# Fitting a nanobody to the strands of ribosomal protein bL21

A site built from strands and short loops asks a binder to satisfy backbone hydrogen bonds while accommodating the side chains around them. On the large ribosomal subunit protein bL21, those include aliphatic groups close to acidic ones, so the problem is to cover nonpolar surface without burying an unpartnered charge.

The target sequence: MSYAVISAGGKQHKVAVGDQIRVEKMEAGVGDKVTFDQVLALQTDGGLQVGRPVLKGARVVGRVVAQDKAKKVLIFKKKRRKQYRRTRGHRQPFTAVVVEEIHAG

The starting nanobody, a VHH of 124 residues: QVQLVESGGSLVQPGGSLRLSCAASGRTSSILAMGWFRQAPGKEREFVAAINWIRGTINYADSAKGRFTLSRDNTKNTVYLQMNSLKPDDTAVYYCAAARAVSLYSRTLRPDYWGQGTQVTVSS

Every structure and every effect on binding here is a computed prediction, not a measurement. Numbering runs sequentially along each chain and follows no antibody scheme. All edits are to the binder, and each round starts from the baseline, the best design so far.

## Round 1

S103D and L104F change neighbours in CDR3. Binder Ser103 only grazes the target, whereas Leu104 lies against target Val17, Gly18 and Glu100 and pairs its backbone with that of the glutamate.

Incorporating the pair is predicted to reduce affinity. The variant has no reliable placement, but an aspartate near target Glu100 and Glu101 could be repelled, and a rigid ring may not fit the leucine's space.

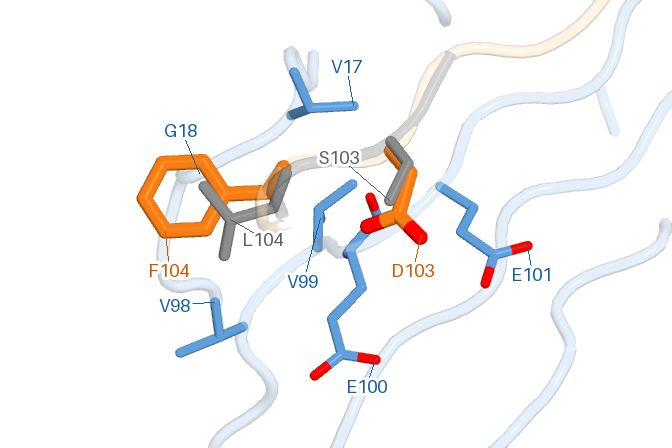
L104F and S103D near target Val17, Gly18, Glu100 and Glu101, with old side chains gray, new ones orange and target residues blue. Dashes in these pictures mark polar contacts in a single prediction; the discussion ignores those that don't recur across predictions.

## Round 2

S29N and L32N in CDR1 accompany L104G. Binder Ser29 contacts target Gln49, Leu32 covers target Ile102, His103 and Ala104, and Leu104 sits by target Val17.

What these edits produce is weaker predicted binding, with no well-defined pose. Losing both leucines plausibly removes too much nonpolar contact, though their shares cannot be separated.

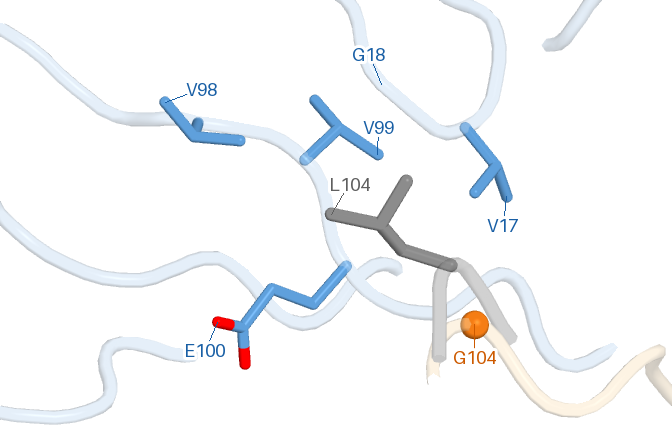
L104G overlaid on the baseline pose, near target Val17, Gly18 and Glu100.

## Round 3

The edits are S29A, R100H, V102G and L104A. Binder Ser29 touches target Gln49, while the old CDR3 residues Arg100, Val102 and Leu104 pair their backbones with target Ala104, Ile102 and Glu100, respectively.

Modelled binding after these edits is weaker, so the starting design remains the baseline. No trustworthy pose emerges. Glycine may loosen the pairing segment, and alanine offers less surface than leucine.

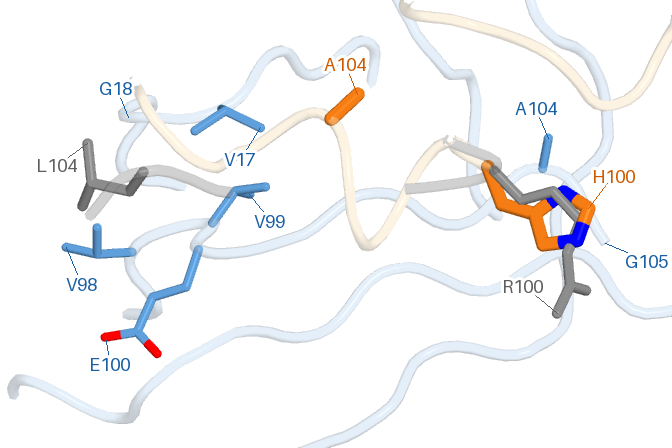
L104A and R100H overlaid on the baseline pose, near target Val17, Glu100, Ala104 and Gly105.

## Round 4

A101Y and V102F put aromatic rings into CDR3. Binder Ala101 rests on target His103, and Val102 makes a backbone hydrogen bond with target Ile102.

Incorporating both is predicted to boost affinity greatly, and this becomes the baseline. Binder Tyr101 spans target Glu101 and His103, while Phe102 keeps the backbone bond and reaches target Val17. In CDR2, Trp53 gains packing and backbone pairing with target Asp45, and Ile54 shifts its packing from target Ser2 to Val17. Binder Arg100 loses its bond to target Gly105.

Successive side chains in a strand point to opposite sides, so the rings probably add coverage on both faces of the paired backbones. Neither can take sole credit.

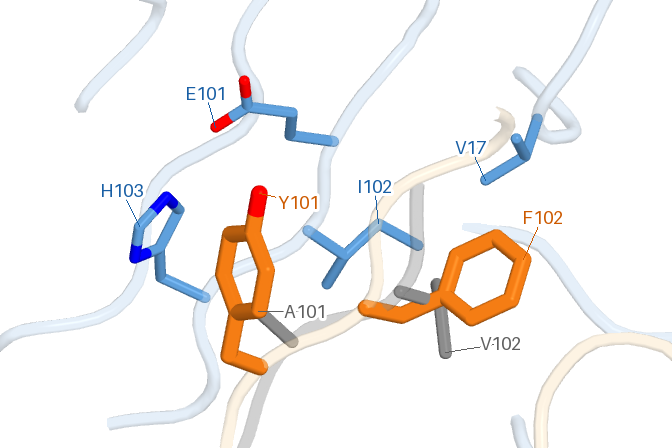
V102F and A101Y with target Val17, Glu101, Ile102 and His103.

## Round 5

L32N, Y101L and S103T come together. Binder Leu32 contacts target Ile102 and Ala104, Tyr101 lies over target Glu101 and His103, and Ser103 skims the target's Glu100 and Glu101.

The computed result is much weaker binding, and the complex is poorly defined. A polar amide beside target Ile102 and the loss of the tyrosine's flat face are both plausible costs.

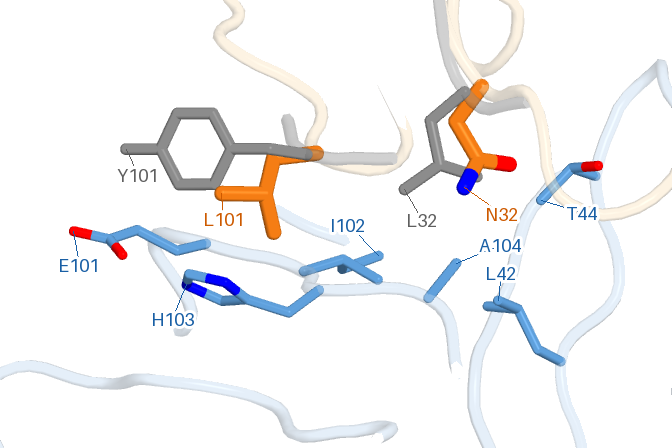
L32N and Y101L overlaid on the baseline pose, near target Glu101, Ile102, His103 and Ala104.

## Round 6

I54F in CDR2 joins R100S and S103G. Binder Ile54 sits against target Val17 and Thr44, with a backbone hydrogen bond to target Ser2. Binder Arg100 pairs with target Ala104, and Ser103 makes little contact.

Binding afterwards is expected to be far weaker. Binder Phe54 now lies against target Ser2, Tyr3 and Ile102, giving up the isoleucine's interactions, and Trp53 loses its backbone bond to target Asp45. Binder Ser100 keeps its pairing. The ring may displace CDR2, though added flexibility from Gly103 could also matter.

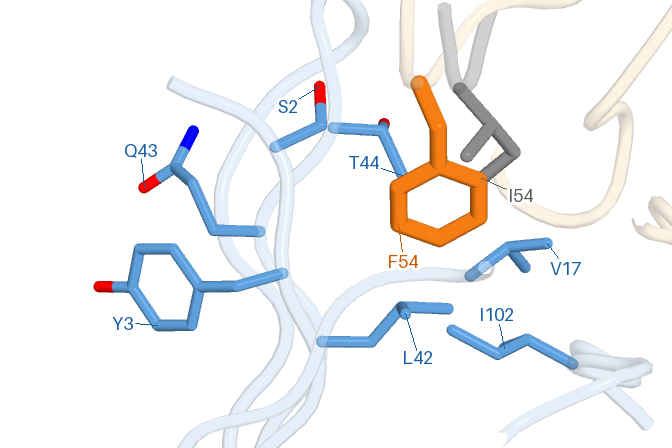
I54F among target Ser2, Tyr3, Val17, Thr44 and Ile102.

## Round 7

F102W and R110P both alter CDR3. Binder Phe102 touches target Val17 and pairs with target Ile102, while Arg110 only brushes target His103.

Incorporating them is predicted to reduce affinity sharply. Without a dependable pose, I can only suggest that the indole is too large or that proline distorts the loop.

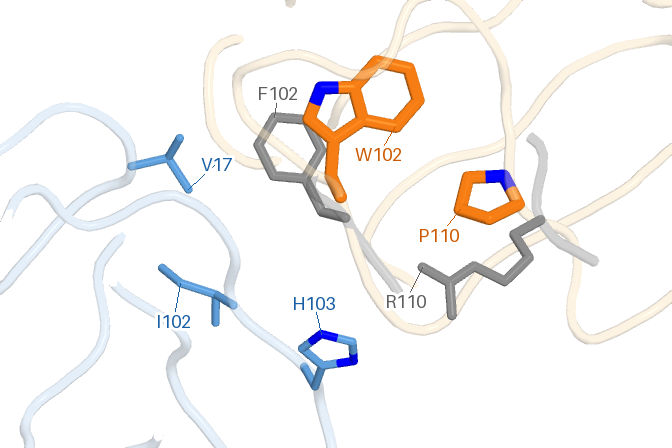
F102W and R110P with target Val17, Ile102 and His103.

## Round 8

W53Y is combined with Y101A and L104R. Binder Trp53 engages target Ser2 and Asp45, Tyr101 covers target Glu101 and His103, and Leu104 contacts target Val17 and Glu100.

What this combination produces is far weaker modelled binding and no settled orientation. Alanine discards the tyrosine's surface, and arginine, despite the nearby glutamate, may be a poor partner for target Val17.

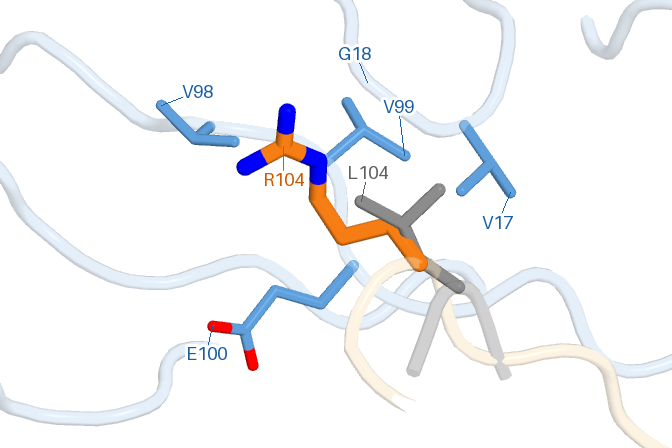
L104R near target Val17, Gly18 and Glu100.

## Round 9

Here the edits are I54M, R100P and L104Q. Binder Ile54 and Leu104 both touch target Val17, and Arg100 bonds through its backbone to target Ala104.

Predicted binding is much weaker, and the new contacts cannot be read reliably. Proline lacks an amide hydrogen and restricts the backbone, which could upset pairing, while glutamine makes a nonpolar contact polar.

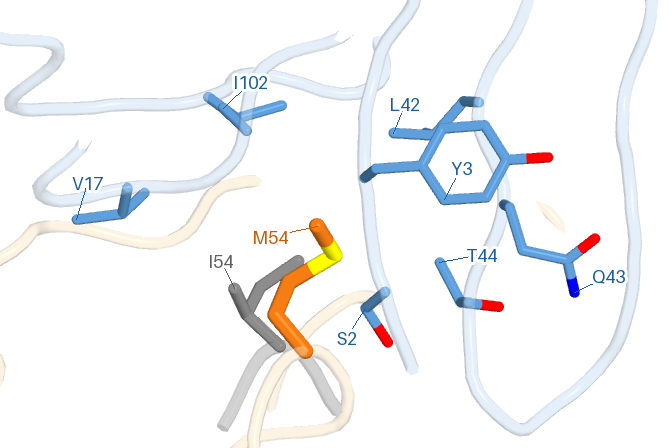
I54M among target Ser2, Val17, Thr44 and Ile102.

## Round 10

R27K, L32E, G56I and Y105W span all three CDRs. Binder Arg27 has no consistent contact and Gly56 just reaches target Asp45. Binder Leu32 rests on target Ile102 and Ala104, and Tyr105 on target Glu100.

Incorporating the set is expected to reduce affinity greatly. The pose is uncertain, but my first suspect is the carboxylate at binder position 32, which would face nonpolar side chains.

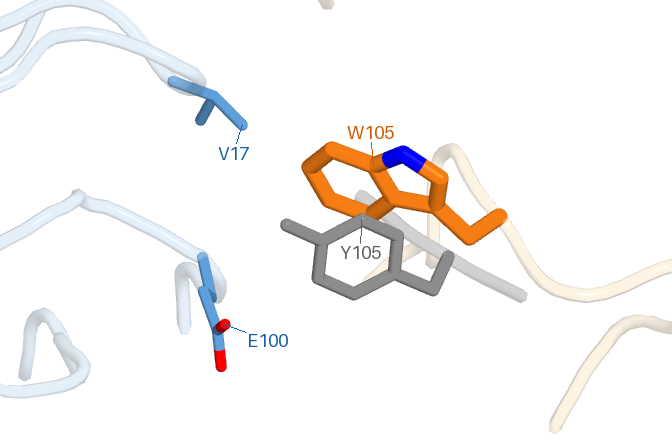
Y105W overlaid on the baseline pose, beside target Val17 and Glu100.

## Round 11

This round combines I31L, W53Y, R100L and Y105W. Binder Ile31 has no stable contact, Trp53 engages target Ser2 and Asp45, Arg100 pairs with target Ala104, and Tyr105 lies on target Glu100.

Together they produce tighter predicted binding, and all four enter the baseline. Binder Tyr53 preserves the tryptophan's interactions, and Leu31 grazes target Thr44. Binder Leu100 adds packing against target Ala104, Trp105 adds a hydrogen bond to target Glu100, and the unchanged Tyr101 gains one to target Glu101.

The gain may come from nonpolar cover for the alanine and donors for the acids. W53Y and Y105W are tolerated here, which points to their companion edits in rounds 8 and 10.

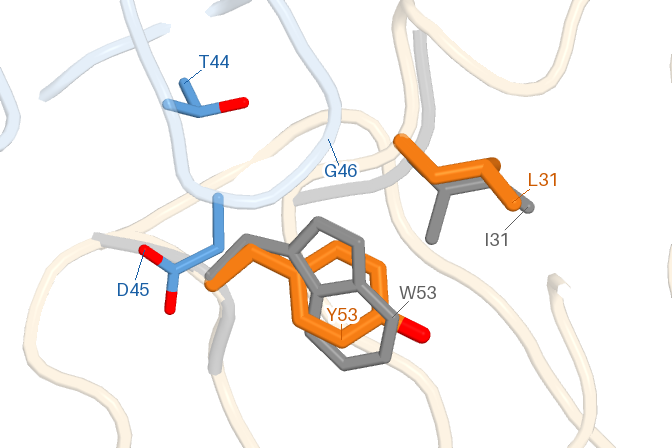
W53Y and I31L by target Thr44, Asp45 and Gly46.

## Round 12

S29A, L32N, F102I and S103T are tried together. Binder Ser29 and Ser103 make only glancing contacts, while Leu32 covers target Ile102 and Ala104 and Phe102 meets target Val17.

Computed binding after these edits is far weaker, with no convincing placement. L32N and S103T recur from round 5 and remain confounded, and isoleucine may also lack the reach of the phenyl ring.

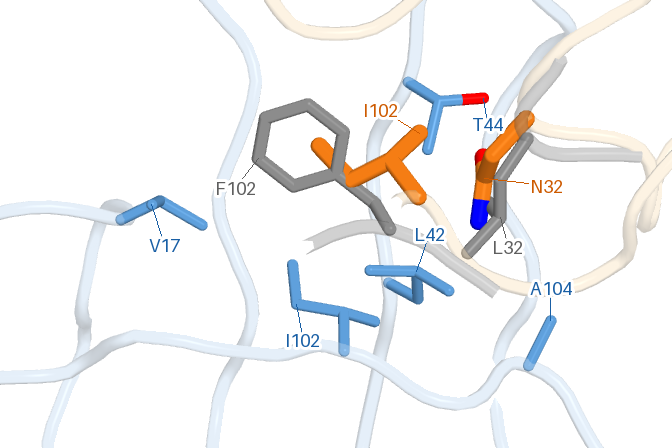
F102I and L32N overlaid on the baseline pose, near target Val17, Ile102 and Ala104.

## Round 13

The edits are S30N, R55L, Y101I and L104R. Binder Ser30 is peripheral, and Arg55 hydrogen-bonds to the backbone of target Val17. Binder Tyr101 engages target Glu101 and His103, and Leu104 touches target Val17 and Glu100.

Incorporating these is predicted to cut affinity severely, and no clear pose remains. Removing the side-chain donors at binder positions 55 and 101 probably compounds the cost of a charge at 104.

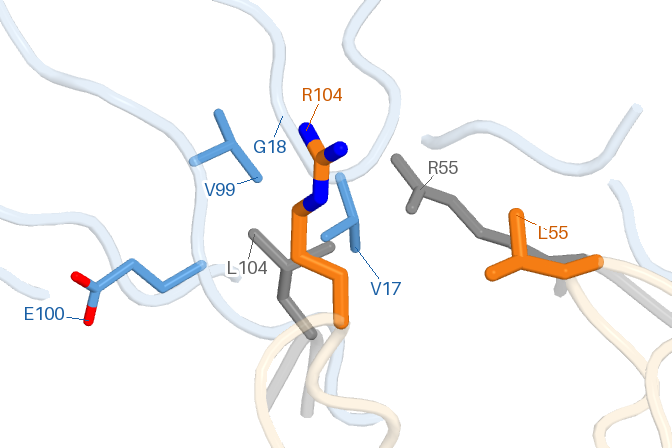
L104R and R55L near target Val17, Gly18 and Glu100.

## Round 14

S29A, A33G and A99S exchange small residues. Binder Ser29 lightly touches target Gly46 and Gln49, while Ala33 in CDR1 and Ala99 in CDR3 make no persistent contact.

What they produce is tighter modelled binding, and all three join the baseline. Binder Ala29 only skims target Thr44, Gly46 and Gln49, and the other two still have no steady partner. The contacts do not explain the gain, though altered loop conformation is possible.

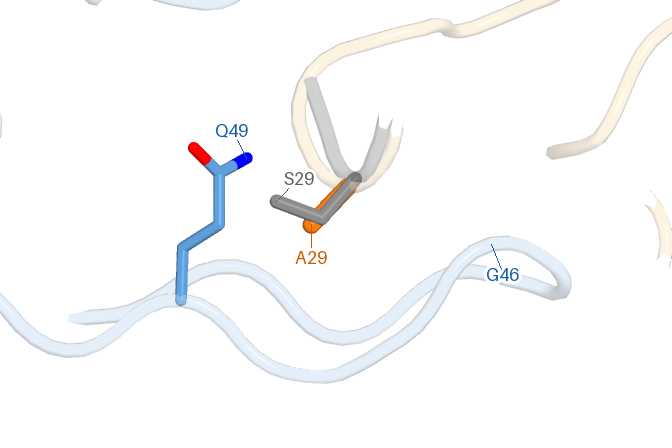
S29A beside target Gly46 and Gln49.

## Round 15

L31V and F102V shorten two side chains. Binder Leu31 brushes target Thr44, and Phe102 lies on target Val17 while pairing with target Ile102.

Binding is predicted to be much weaker. Binder Val102 keeps the pairing and touches both target residues, and Val31 stays marginal. Binder Ala29 even gains contacts with target Thr44, Gly47 and Gln49. In CDR2, however, Tyr53 loses its backbone bond to target Asp45, and Ile54 loses its hold on target Ser2 and Val17.

This roughly reverses round 4, suggesting that the phenyl ring helps seat CDR2, although L31V may contribute.

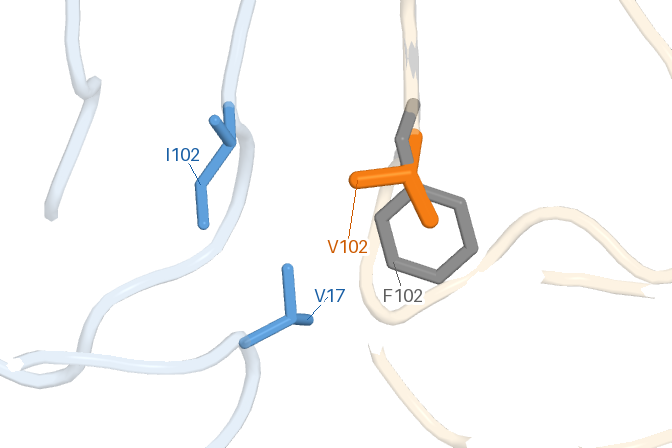
F102V with target Val17 and Ile102.

## Round 16

S30R in CDR1 accompanies R55K and G56V in CDR2. Binder Ser30 grazes target Gln49 and Ala104, Arg55 bonds to the backbone of target Val17, and Gly56 scarcely meets target Asp45.

Incorporating them leaves predicted affinity about the same, so the baseline stands. Binder Arg30 lies against target Leu55 and Ala104 and bonds to the backbones of target Lys56 and Ala104. Binder Lys55 keeps the arginine's bond, and Val56 gains packing with target Asp45 as Tyr53 loses it. The added contacts may only repay the cost of ordering and desolvating a long side chain.

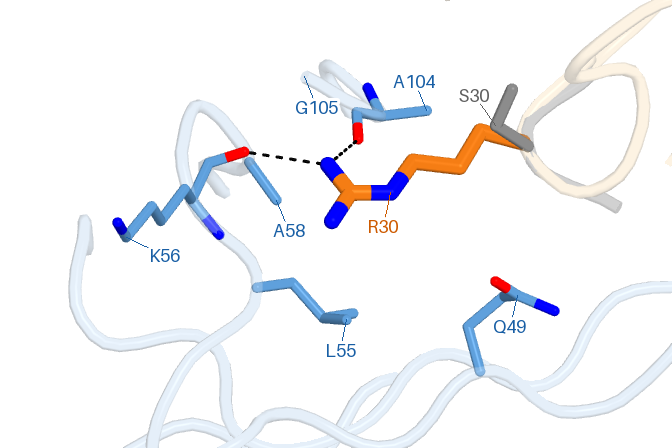
S30R near target Gln49, Leu55, Lys56 and Ala104.

## Round 17

Y53F, R55G, F102L and L104F alter CDR2 and CDR3. Binder Tyr53 engages target Ser2 and Asp45, while Arg55, Phe102 and Leu104 converge on target Val17.

The expected result is far weaker binding, without a credible pose. Changing so much around one valine probably spoils the fit, but no single edit can be blamed.

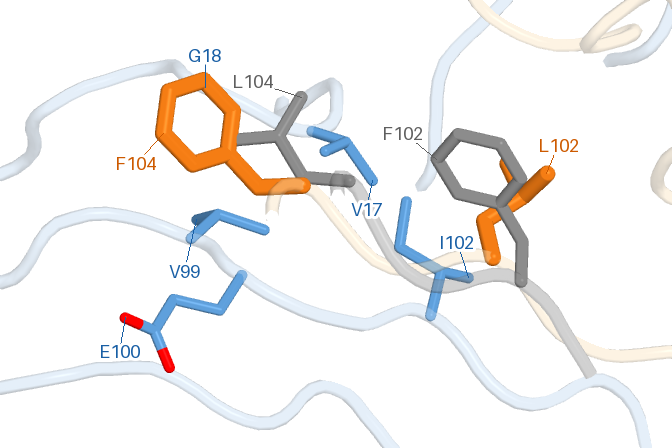
L104F and F102L near target Val17, Glu100 and Ile102.

## What this target wants from a binder

The best design is the round 14 baseline, with a confidently modelled interface and much stronger predicted binding than the start. It carries A101Y and V102F from round 4, I31L, W53Y, R100L and Y105W from round 11, and S29A, A33G and A99S from round 14.

Its sequence: QVQLVESGGSLVQPGGSLRLSCAASGRTASLLGMGWFRQAPGKEREFVAAINYIRGTINYADSAKGRFTLSRDNTKNTVYLQMNSLKPDDTAVYYCAASLYFSLWSRTLRPDYWGQGTQVTVSS

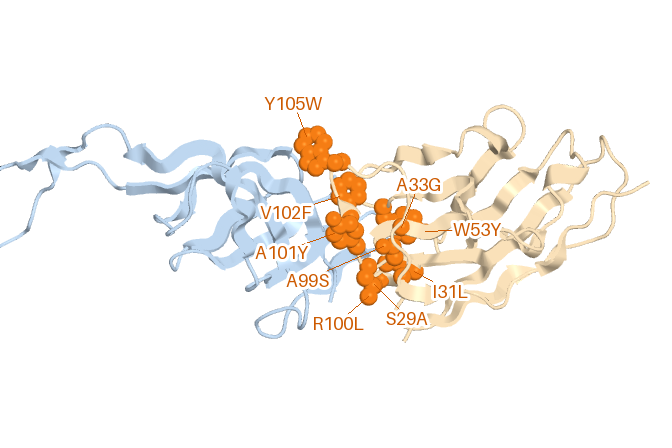
The whole final complex, with the target pale blue, the binder pale orange and side chains that differ from the start as orange spheres.

The predictions favor a CDR3 whose positions 100, 102 and 104 pair backbone to backbone with target Ala104, Ile102 and Glu100. Nonpolar side chains surround that pairing: binder Phe102, Leu104 and Ile54 gather on target Val17, Leu32 covers target Ile102 and Ala104, and Leu100 also meets that alanine. Aromatic hydrogen-bond donors, binder Tyr101 and Trp105, suit the target's glutamates.

Beside this core, binder Tyr53 holds target Ser2 and Asp45, and framework Arg72 forms a salt bridge with the same aspartate. Either arginine or lysine at binder position 55 can bond to the backbone of target Val17.

The predictions disfavor polar residues at binder position 32, aliphatic ones at 101, and the replacements tried for Ile54, Phe102 and Leu104, whether larger or smaller. Because edits always come in groups, these preferences are inferences. Overall, the models favor keeping CDR2 and CDR3 seated together over adding contacts at the rim.